How do you get a helix to grip a β-sheet where greasy side chains lie right beside an acid and a polar loop? That was the problem posed by this site on a bacterial cupin domain-containing protein: a binder had to cover the hydrocarbon and still leave the polar groups with partners.

Here is the target: MNTFSEEISEGKLPKSDSAKEILSTGENLGLRIWRDEEPNTDKEPHKTEYETVGYVLKGKAELHLGDDVTELTPGDSYVVPKGVEHTYKILETFTAVEATSPPAHLQ

And here is the starting minibinder, 75 residues long: MSEEEARRYLAGYREAEEEIRRLVEAGERELAEAAAQVLKVLIEYRIGEFDEEHREEAEEILDSVVELIDEIKAQ

Predicted structure:
């Protein structure tokens, strides 16, 4: 799945991945927002026990999935499969809405 | 994919759609559209893994989400 552009903005300032704002938590799927993440190209790669789908509202980032690099800009969507090592390099203050399956904050 | 896994995915899609509709009702249209786009991609990502019965249900949810996106954008 590749990128499509659309612009929306939100005003909150999470500090790290653990600071992503929870929008809802179902039994089976969580919705969250990564809001106004400041530029940072030093985030450590990691992998998770959930899959993530995101949609970019604002800013610019690179999603590094193993050796694959995808540029993310407003309107783009992205997928991080469960168990795949990845990181984001935030290039411009970044906002995206994400779904995780299973819910990330319960993991 | 097991039957239990398929039902959990489908339940999650319905949970998310319900939340998105609540965001629309609350006037959070930009956030609702973004969440709906996410849900659309999530369903599309997995849809080929469902057996026929569960795929038909996933397609119904996907159609509803696509329609919702169009409705949000029309306003």
């Amino acid at each position: 799945m590749n990128t499509f552009s659309e612009e929306i903005s939100e005003g909150k300032l999470p500090k790290s991945d653990s600071a992503k704002e929870i929008l809802s938590t179902g039994e089976n799927l969580g919705l969250r927002i990564w809001r106004d993440e400041e530029p940072n190209t030093d985030k450590e790669p990691h992998k998770t026990e959930y899959e993530t789908v995101g949609y970019v509202l604002k800013g610019k980032a690179e999603l590094h999935l193993g050796d694959d690099v995808t540029e993310l800009t407003p309107g783009d969507s992205y997928v991080v499969p469960k168990g795949v090592e990845h990181t984001y390099k935030i290039l411009e203050t970044f906002t995206a809405v994400e779904a995780t399956s299973p819910p990330a904050h319960l993991q | 994919m097991s039957e239990e896994e398929a039902r959990r995915y489908l339940a999650g899609y319905r949970e998310a759609e319900e939340e998105i509709r609540r965001l629309v009702e609350a006037g959070e249209r930009e956030l609702a559209e973004a969440a709906a786009q996410v849900l659309k991609v999530l369903i599309e990502y997995r849809i080929g893994e469902f057996d026929e019965e569960h795929r038909e249900e996933a397609e119904e949810i996907l159609d509803s989400v696509v329609e919702l996106i169009d409705e949000i954008k029309a306003q």

Every structure and outcome I describe was computed, and none was measured.

At the start, the binder's second helix lay across the target's strands, while its first helix met the loop around target Asn28. A script chose the replacements, and each variant was compared with the best design so far, which I'll call the parent sequence.

## Variant 1

Our model suggested that p.Ala11Glu did not appreciably affect recognition of the target, so it was not kept. Alanine and glutamate alike only grazed target Asn28 from the first helix, although binder Glu15 stopped packing against that asparagine.

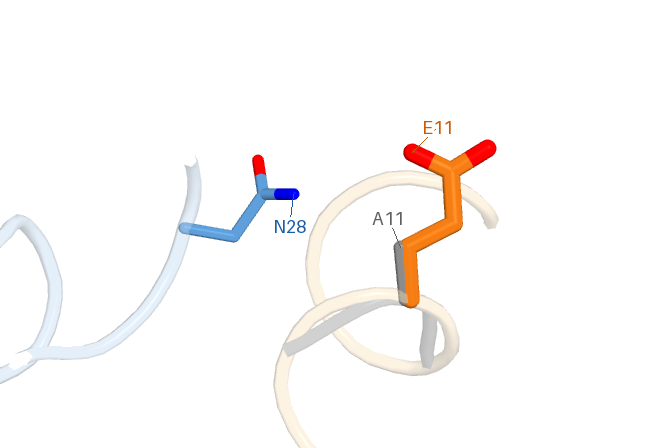
Here is p.Ala11Glu beside target Asn28, with the old side chain gray, the new one orange and the target blue. In every panel, a dashed line is a polar contact in that particular model; the text follows the consensus of the predictions, so the two can differ.

## Variant 2

For the binder carrying p.Arg8Tyr + p.Tyr45Leu, predicted association was disfavored relative to the parent sequence. Binder Tyr8 settled against target Asn28, while binder Glu15 lost its hydrogen bond to that side chain. On the second helix, Leu45 still met target Val79 but, unlike tyrosine, missed Glu51. Either replacement could have been responsible.

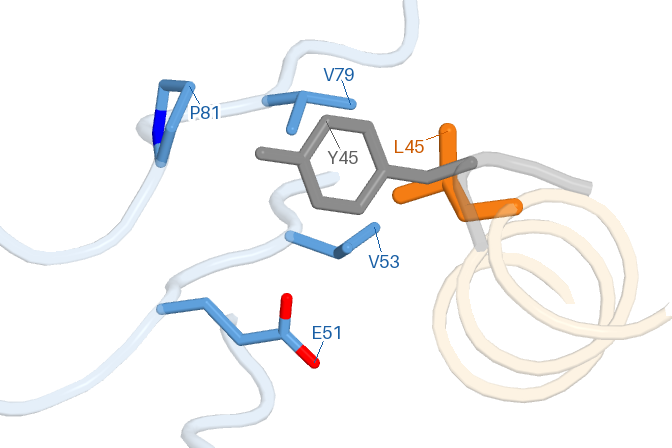
The p.Tyr45Leu replacement appears with target Glu51, Val53, Val79 and Pro81.

## Variant 3

The pair p.Ala11Arg + p.Val41Thr weakened predicted binding. Binder Arg11 gained a salt bridge to target Glu27, but binder Glu15 lost part of its hold on the loop. Threonine kept valine's contact with target Val53, perhaps at the cost of putting a hydroxyl against hydrocarbon.

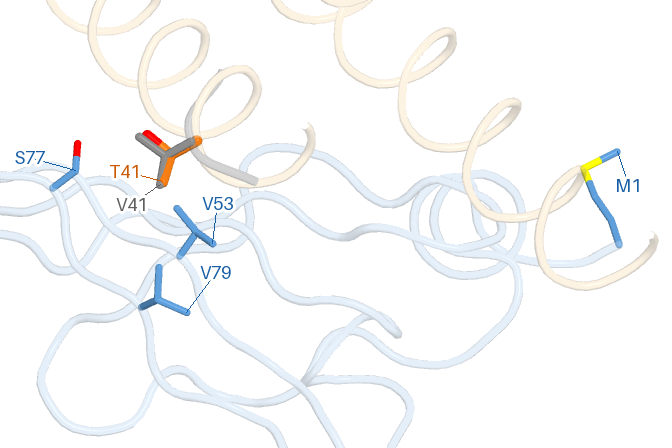
Here p.Val41Thr is drawn with target Val53, Ser77 and Val79.

## Variant 4

Our model suggested that p.Val38Leu severely hindered recognition. Binder Val38, on the second helix, had nestled among target Val53, Gly54, Tyr55, Val97 and Ala99. With leucine, the binder could not be placed reliably, which suggested there was little room to spare.

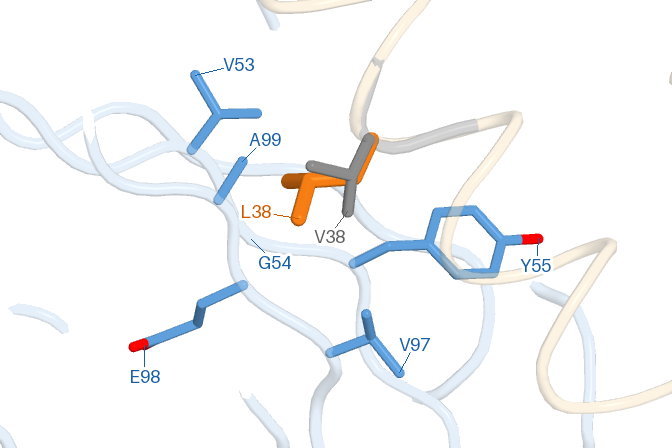
Laid onto the parent's pose, p.Val38Leu is shown among target Val53, Tyr55, Val97 and Ala99.

## Variant 5

With p.Ala35Gly, computed association was less favorable than for the parent sequence. Both residues merely brushed target Val97, so the contacts did not explain it. Glycine's flexibility may have destabilized the second helix.

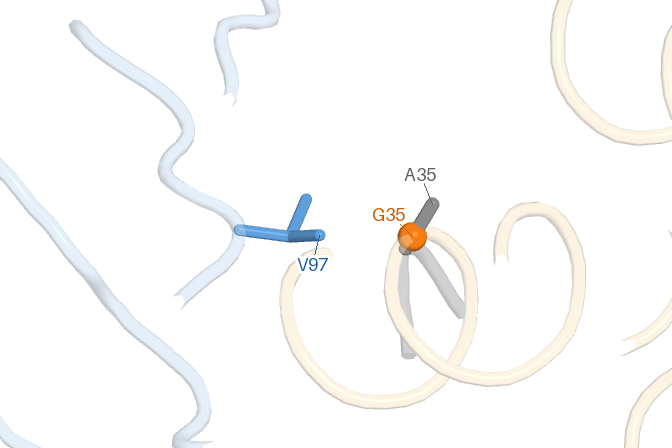
This is p.Ala35Gly next to target Val97.

## Variant 6

The replacement p.Arg46Gln improved predicted binding and entered the parent sequence. On the second helix, arginine had formed a salt bridge with target Glu51. Glutamine instead hydrogen-bonded to both target Glu51 and Ser101, and binder Leu42 also came against that serine. The shorter amide, which can donate and accept hydrogen bonds, apparently suited this polar corner.

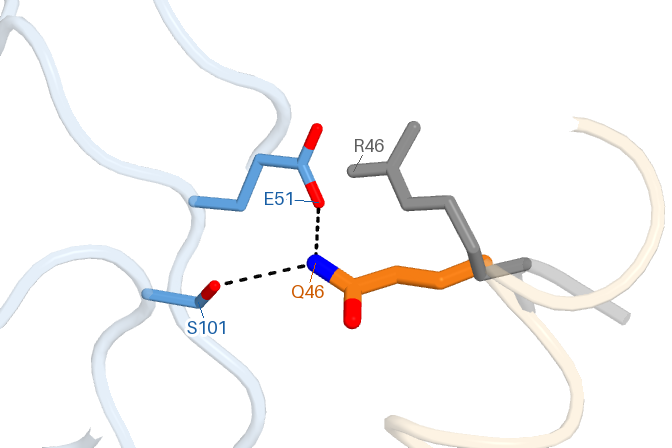
Here is p.Arg46Gln with target Glu51 and Ser101.

## Variant 7

Our model suggested that p.Ala36Gly + p.Val38Ala left recognition about the same, and the parent sequence stood. Binder position 36 had no lasting contact either way, while Ala38 only skimmed the strands on which valine had rested. So filling that space snugly seemed to be optional.

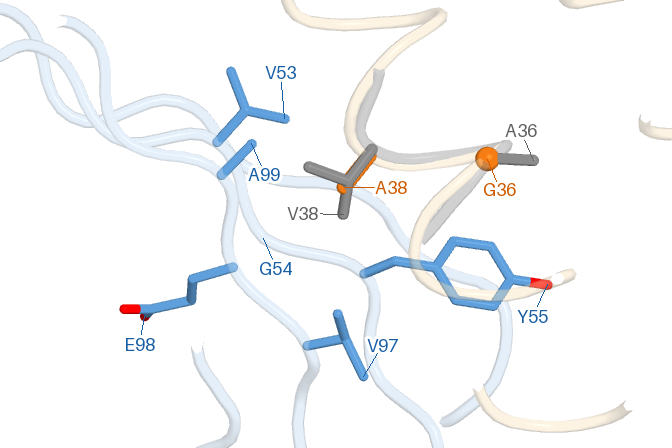
The pair p.Ala36Gly + p.Val38Ala appears with target Val53, Tyr55, Val97 and Ala99.

## Variant 8

For the binder carrying p.Glu19Lys + p.Glu33Trp, predicted association was strongly disfavored. Binder Glu19 had lain against target Ser24 and Leu31, whereas binder Glu33 had scarcely reached target Tyr55. No dependable complex emerged, and I could not separate the charge reversal from the added bulk.

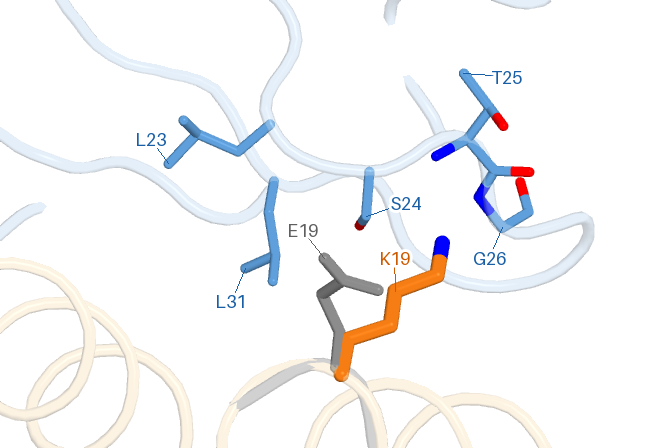
Superposed on the parent's pose, p.Glu19Lys is shown near target Leu23, Ser24 and Leu31.

## Variant 9

Together, p.Glu49Arg + p.Lys73Leu improved modelled binding, and both were carried forward. Where glutamate had found no steady partner, binder Arg49 formed a salt bridge with target Glu51. Binder Leu73, on the third helix, stayed out of the interface. In the first helix, Tyr9, Ala11 and Tyr13 gained packing as Glu15 let go of target Asn28. The charge pair was a plausible cause, but was never tested alone.

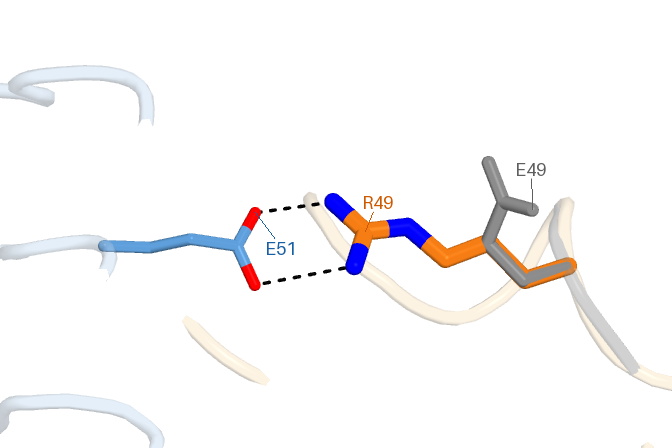
Here is p.Glu49Arg with target Glu51, the old binder laid onto the new pose.

## Variant 10

Our model suggested that p.Val38Leu, now in the updated parent sequence, greatly hindered recognition. Leucine touched the same target residues as valine, but contacts shifted elsewhere, with binder Ala16 leaving target Leu29. The larger side chain may have nudged the binder out of its seat.

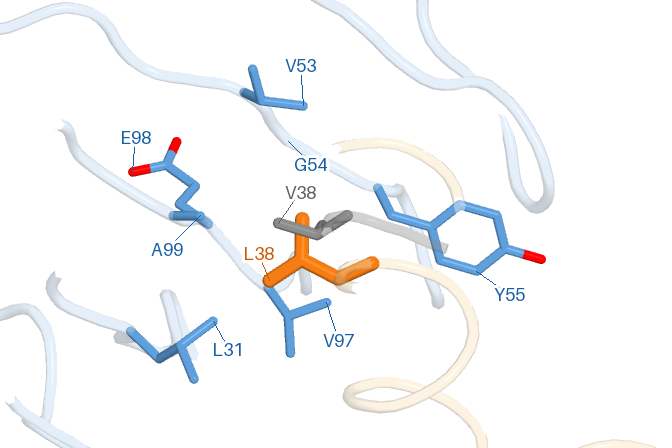
This view shows p.Val38Leu among target Val53, Tyr55, Val97 and Ala99.

## Variant 11

With p.Leu42Ala, predicted association fell far behind that of the parent sequence. From the second helix, leucine had spanned target Leu29 and Val53, and alanine reached only the valine. Trimming it probably left hydrophobic surface poorly covered.

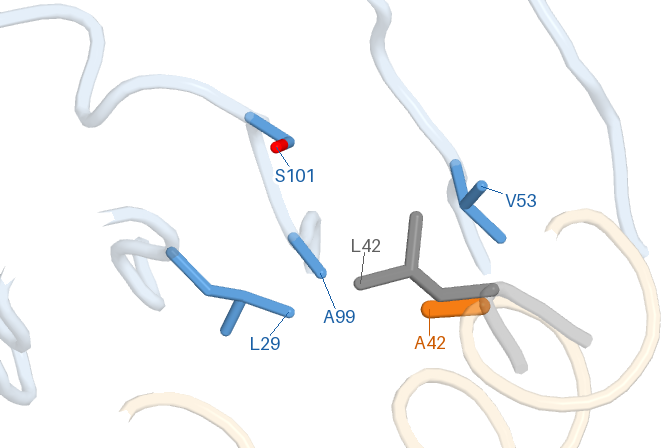
Here p.Leu42Ala is drawn with target Leu29, Val53, Ala99 and Ser101.

## Variant 12

The combination p.Glu15Gln + p.Val38His sharply weakened predicted binding. Binder Glu15 had hydrogen-bonded to the backbone of target Glu27, despite their like charges, and binder Val38 had sat on the sheet. The variant had no trustworthy placement. Histidine may have been too large and polar, though the glutamine could also have contributed.

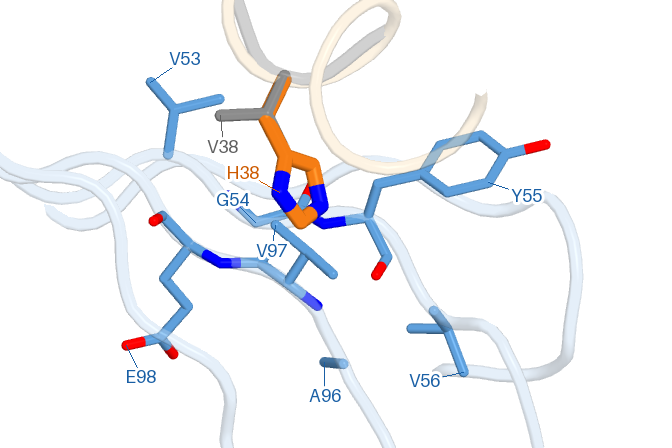
Overlaid on the parent's pose, p.Val38His appears with target Val53, Tyr55 and Val97.

## Variant 13

Our model suggested that p.Glu30Pro hindered recognition. Glutamate had leaned on target Leu57, which proline hardly reached, and the first helix lost packing too. Proline's rigid ring may have altered the beginning of the second helix.

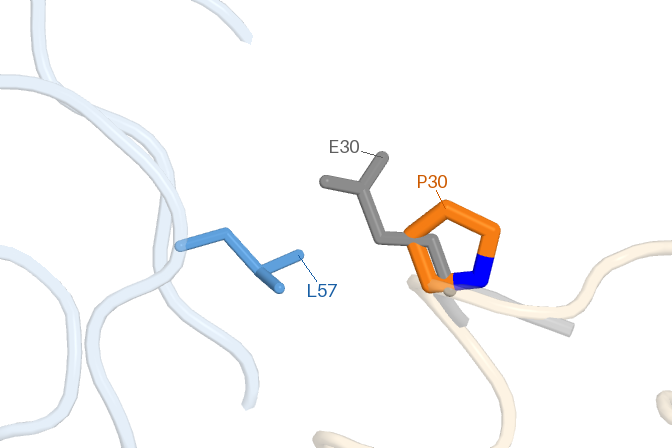
This is p.Glu30Pro beside target Leu57.

## Variant 14

For the binder carrying p.Glu30Phe + p.Gln37Phe, computed association was heavily disfavored. Binder Phe30 largely gave up target Leu57, while binder Phe37 met target Tyr55 as glutamine had. The rings seemed to offer nothing that offset packing lost along the first helix.

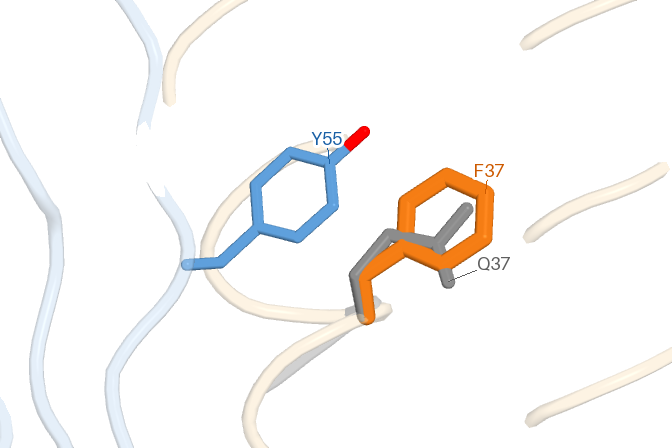
Here is p.Gln37Phe with target Tyr55.

## Variant 15

The pair p.Ala35Phe + p.Val38Ala improved predicted binding and gave us a new parent sequence. Binder Ala35 had only grazed the sheet, but phenylalanine lay against target Leu23, Leu31, Arg32, Ile33 and Val97, a largely hydrophobic patch. Binder Ala38 eased away from the strands, and binder Glu15 regained target Asn28. Burying the ring may have helped, and the alanine a turn away may have made room, but neither could claim the gain alone.

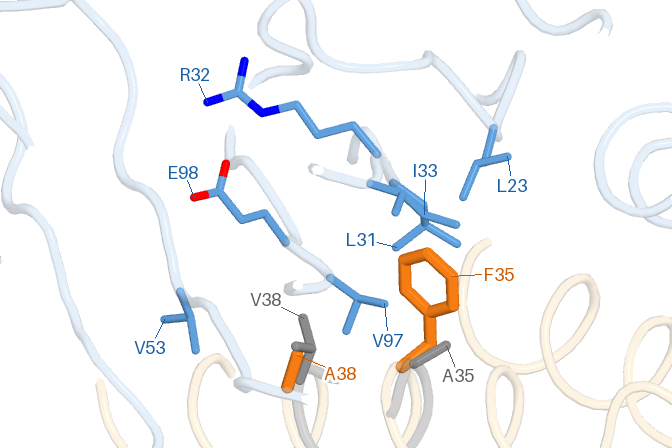
The pair p.Ala35Phe + p.Val38Ala is shown with target Leu23, Leu31, Arg32, Ile33, Val53 and Val97.

## Variant 16

Our model suggested that p.Ala11Glu + p.Gly12Ala badly hindered recognition. Binder Glu11 found no stable partner, while binder Ala12 pressed on target Leu29, which glycine had only brushed. Binder Glu15 lost the side chain of target Asn28, so perhaps the added methyl displaced the first helix, though it was not tried separately.

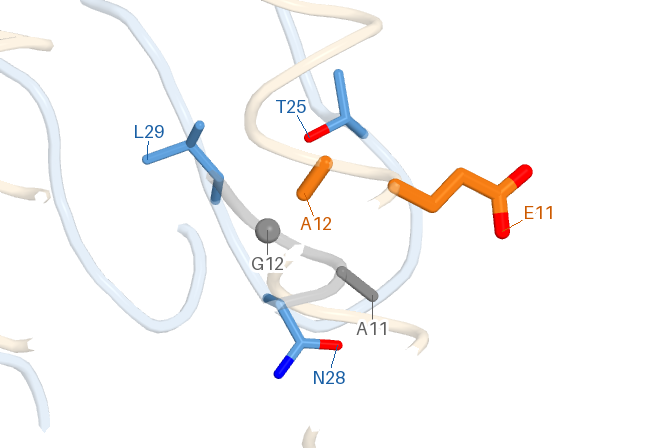
Here p.Ala11Glu + p.Gly12Ala appears with target Thr25, Asn28 and Leu29.

## Variant 17

With p.Tyr13Phe + p.Glu15His, predicted association was far less favorable than for the parent sequence. Either ring at binder position 13 just skimmed target Leu29. Histidine, however, made none of glutamate's hydrogen bonds to target Glu27 and Asn28, and binder Gln46 lost target Ser101. Those missing bonds were a likely cost.

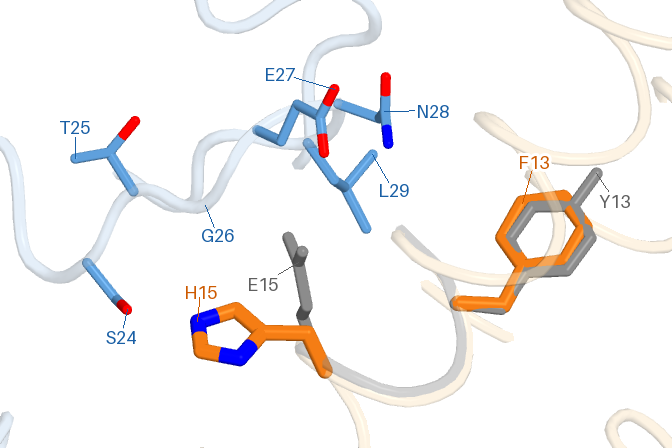
This view shows p.Tyr13Phe + p.Glu15His along target Ser24 through Leu29.

## Variant 18

The replacement p.Gln46Tyr greatly weakened modelled binding. Tyrosine still hydrogen-bonded to target Glu51, and even rested against it, but glutamine's bond to target Ser101 vanished, as did binder Leu42's contact there. As with arginine, engaging the acid without the serine appeared to be a poorer fit.

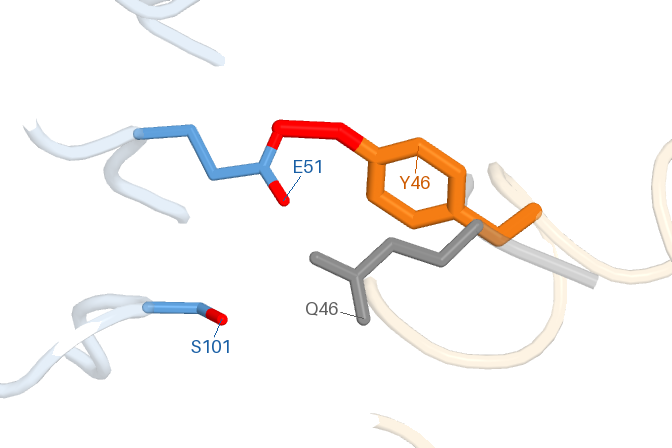
Here is p.Gln46Tyr with target Glu51 and Ser101.

## Variant 19

Our model suggested that p.Glu15His + p.Leu42Asn strongly hindered recognition. Histidine again lacked glutamate's hydrogen bonds to the loop, while the polar asparagine kept target Val53 but lost Leu29 and Ser101. Both helices gave up contacts, and either loss could have mattered.

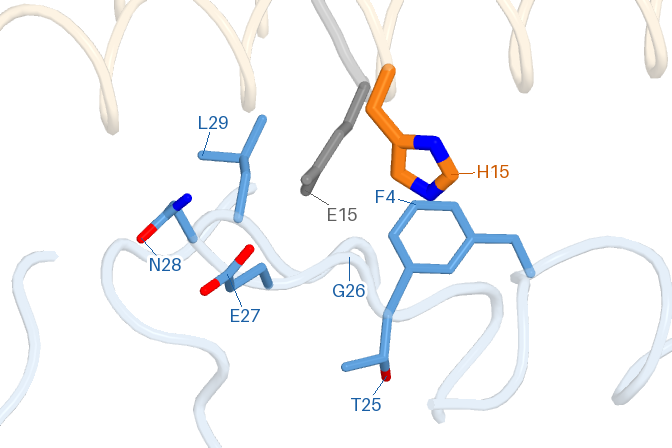
The p.Glu15His replacement is drawn with target Thr25, Gly26, Glu27 and Asn28.

## What the predictions favored

The best design overall was variant 15, which carried p.Ala35Phe + p.Val38Ala + p.Arg46Gln + p.Glu49Arg + p.Lys73Leu. It was predicted to bind far better than the starting design, with a confidently modelled interface.

Here is its sequence: MSEEEARRYLAGYREAEEEIRRLVEAGERELAEAFAQALKVLIEYQIGRFDEEHREEAEEILDSVVELIDEILAQ

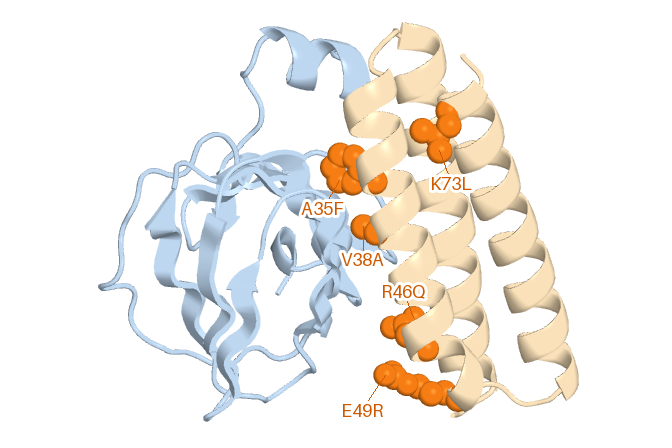
The whole final complex shows the target in pale blue, the binder in pale orange and the side chains changed from the start as orange spheres.

So what did this target want? Over the sheet, the predictions favored a hydrophobic face on the binder's second helix: phenylalanine at 35 paired with a small residue at 38, and leucine at 42 reaching target Leu29 and Val53. Binder Ala34, Val41 and Tyr45 completed that face.

Around it, they favored well-placed polar groups. Binder Gln46 bridged target Glu51 and Ser101, binder Arg49 offered that same acid a positive charge, and binder Glu15 held the target loop at Glu27 and Asn28. The evidence for positions 15 and 49, like that for the phenylalanine, came only from paired replacements.

What they discouraged in the binder was a side chain larger than valine at 38, alanine at 42, tyrosine at 46, glycine at 35 and proline at 30.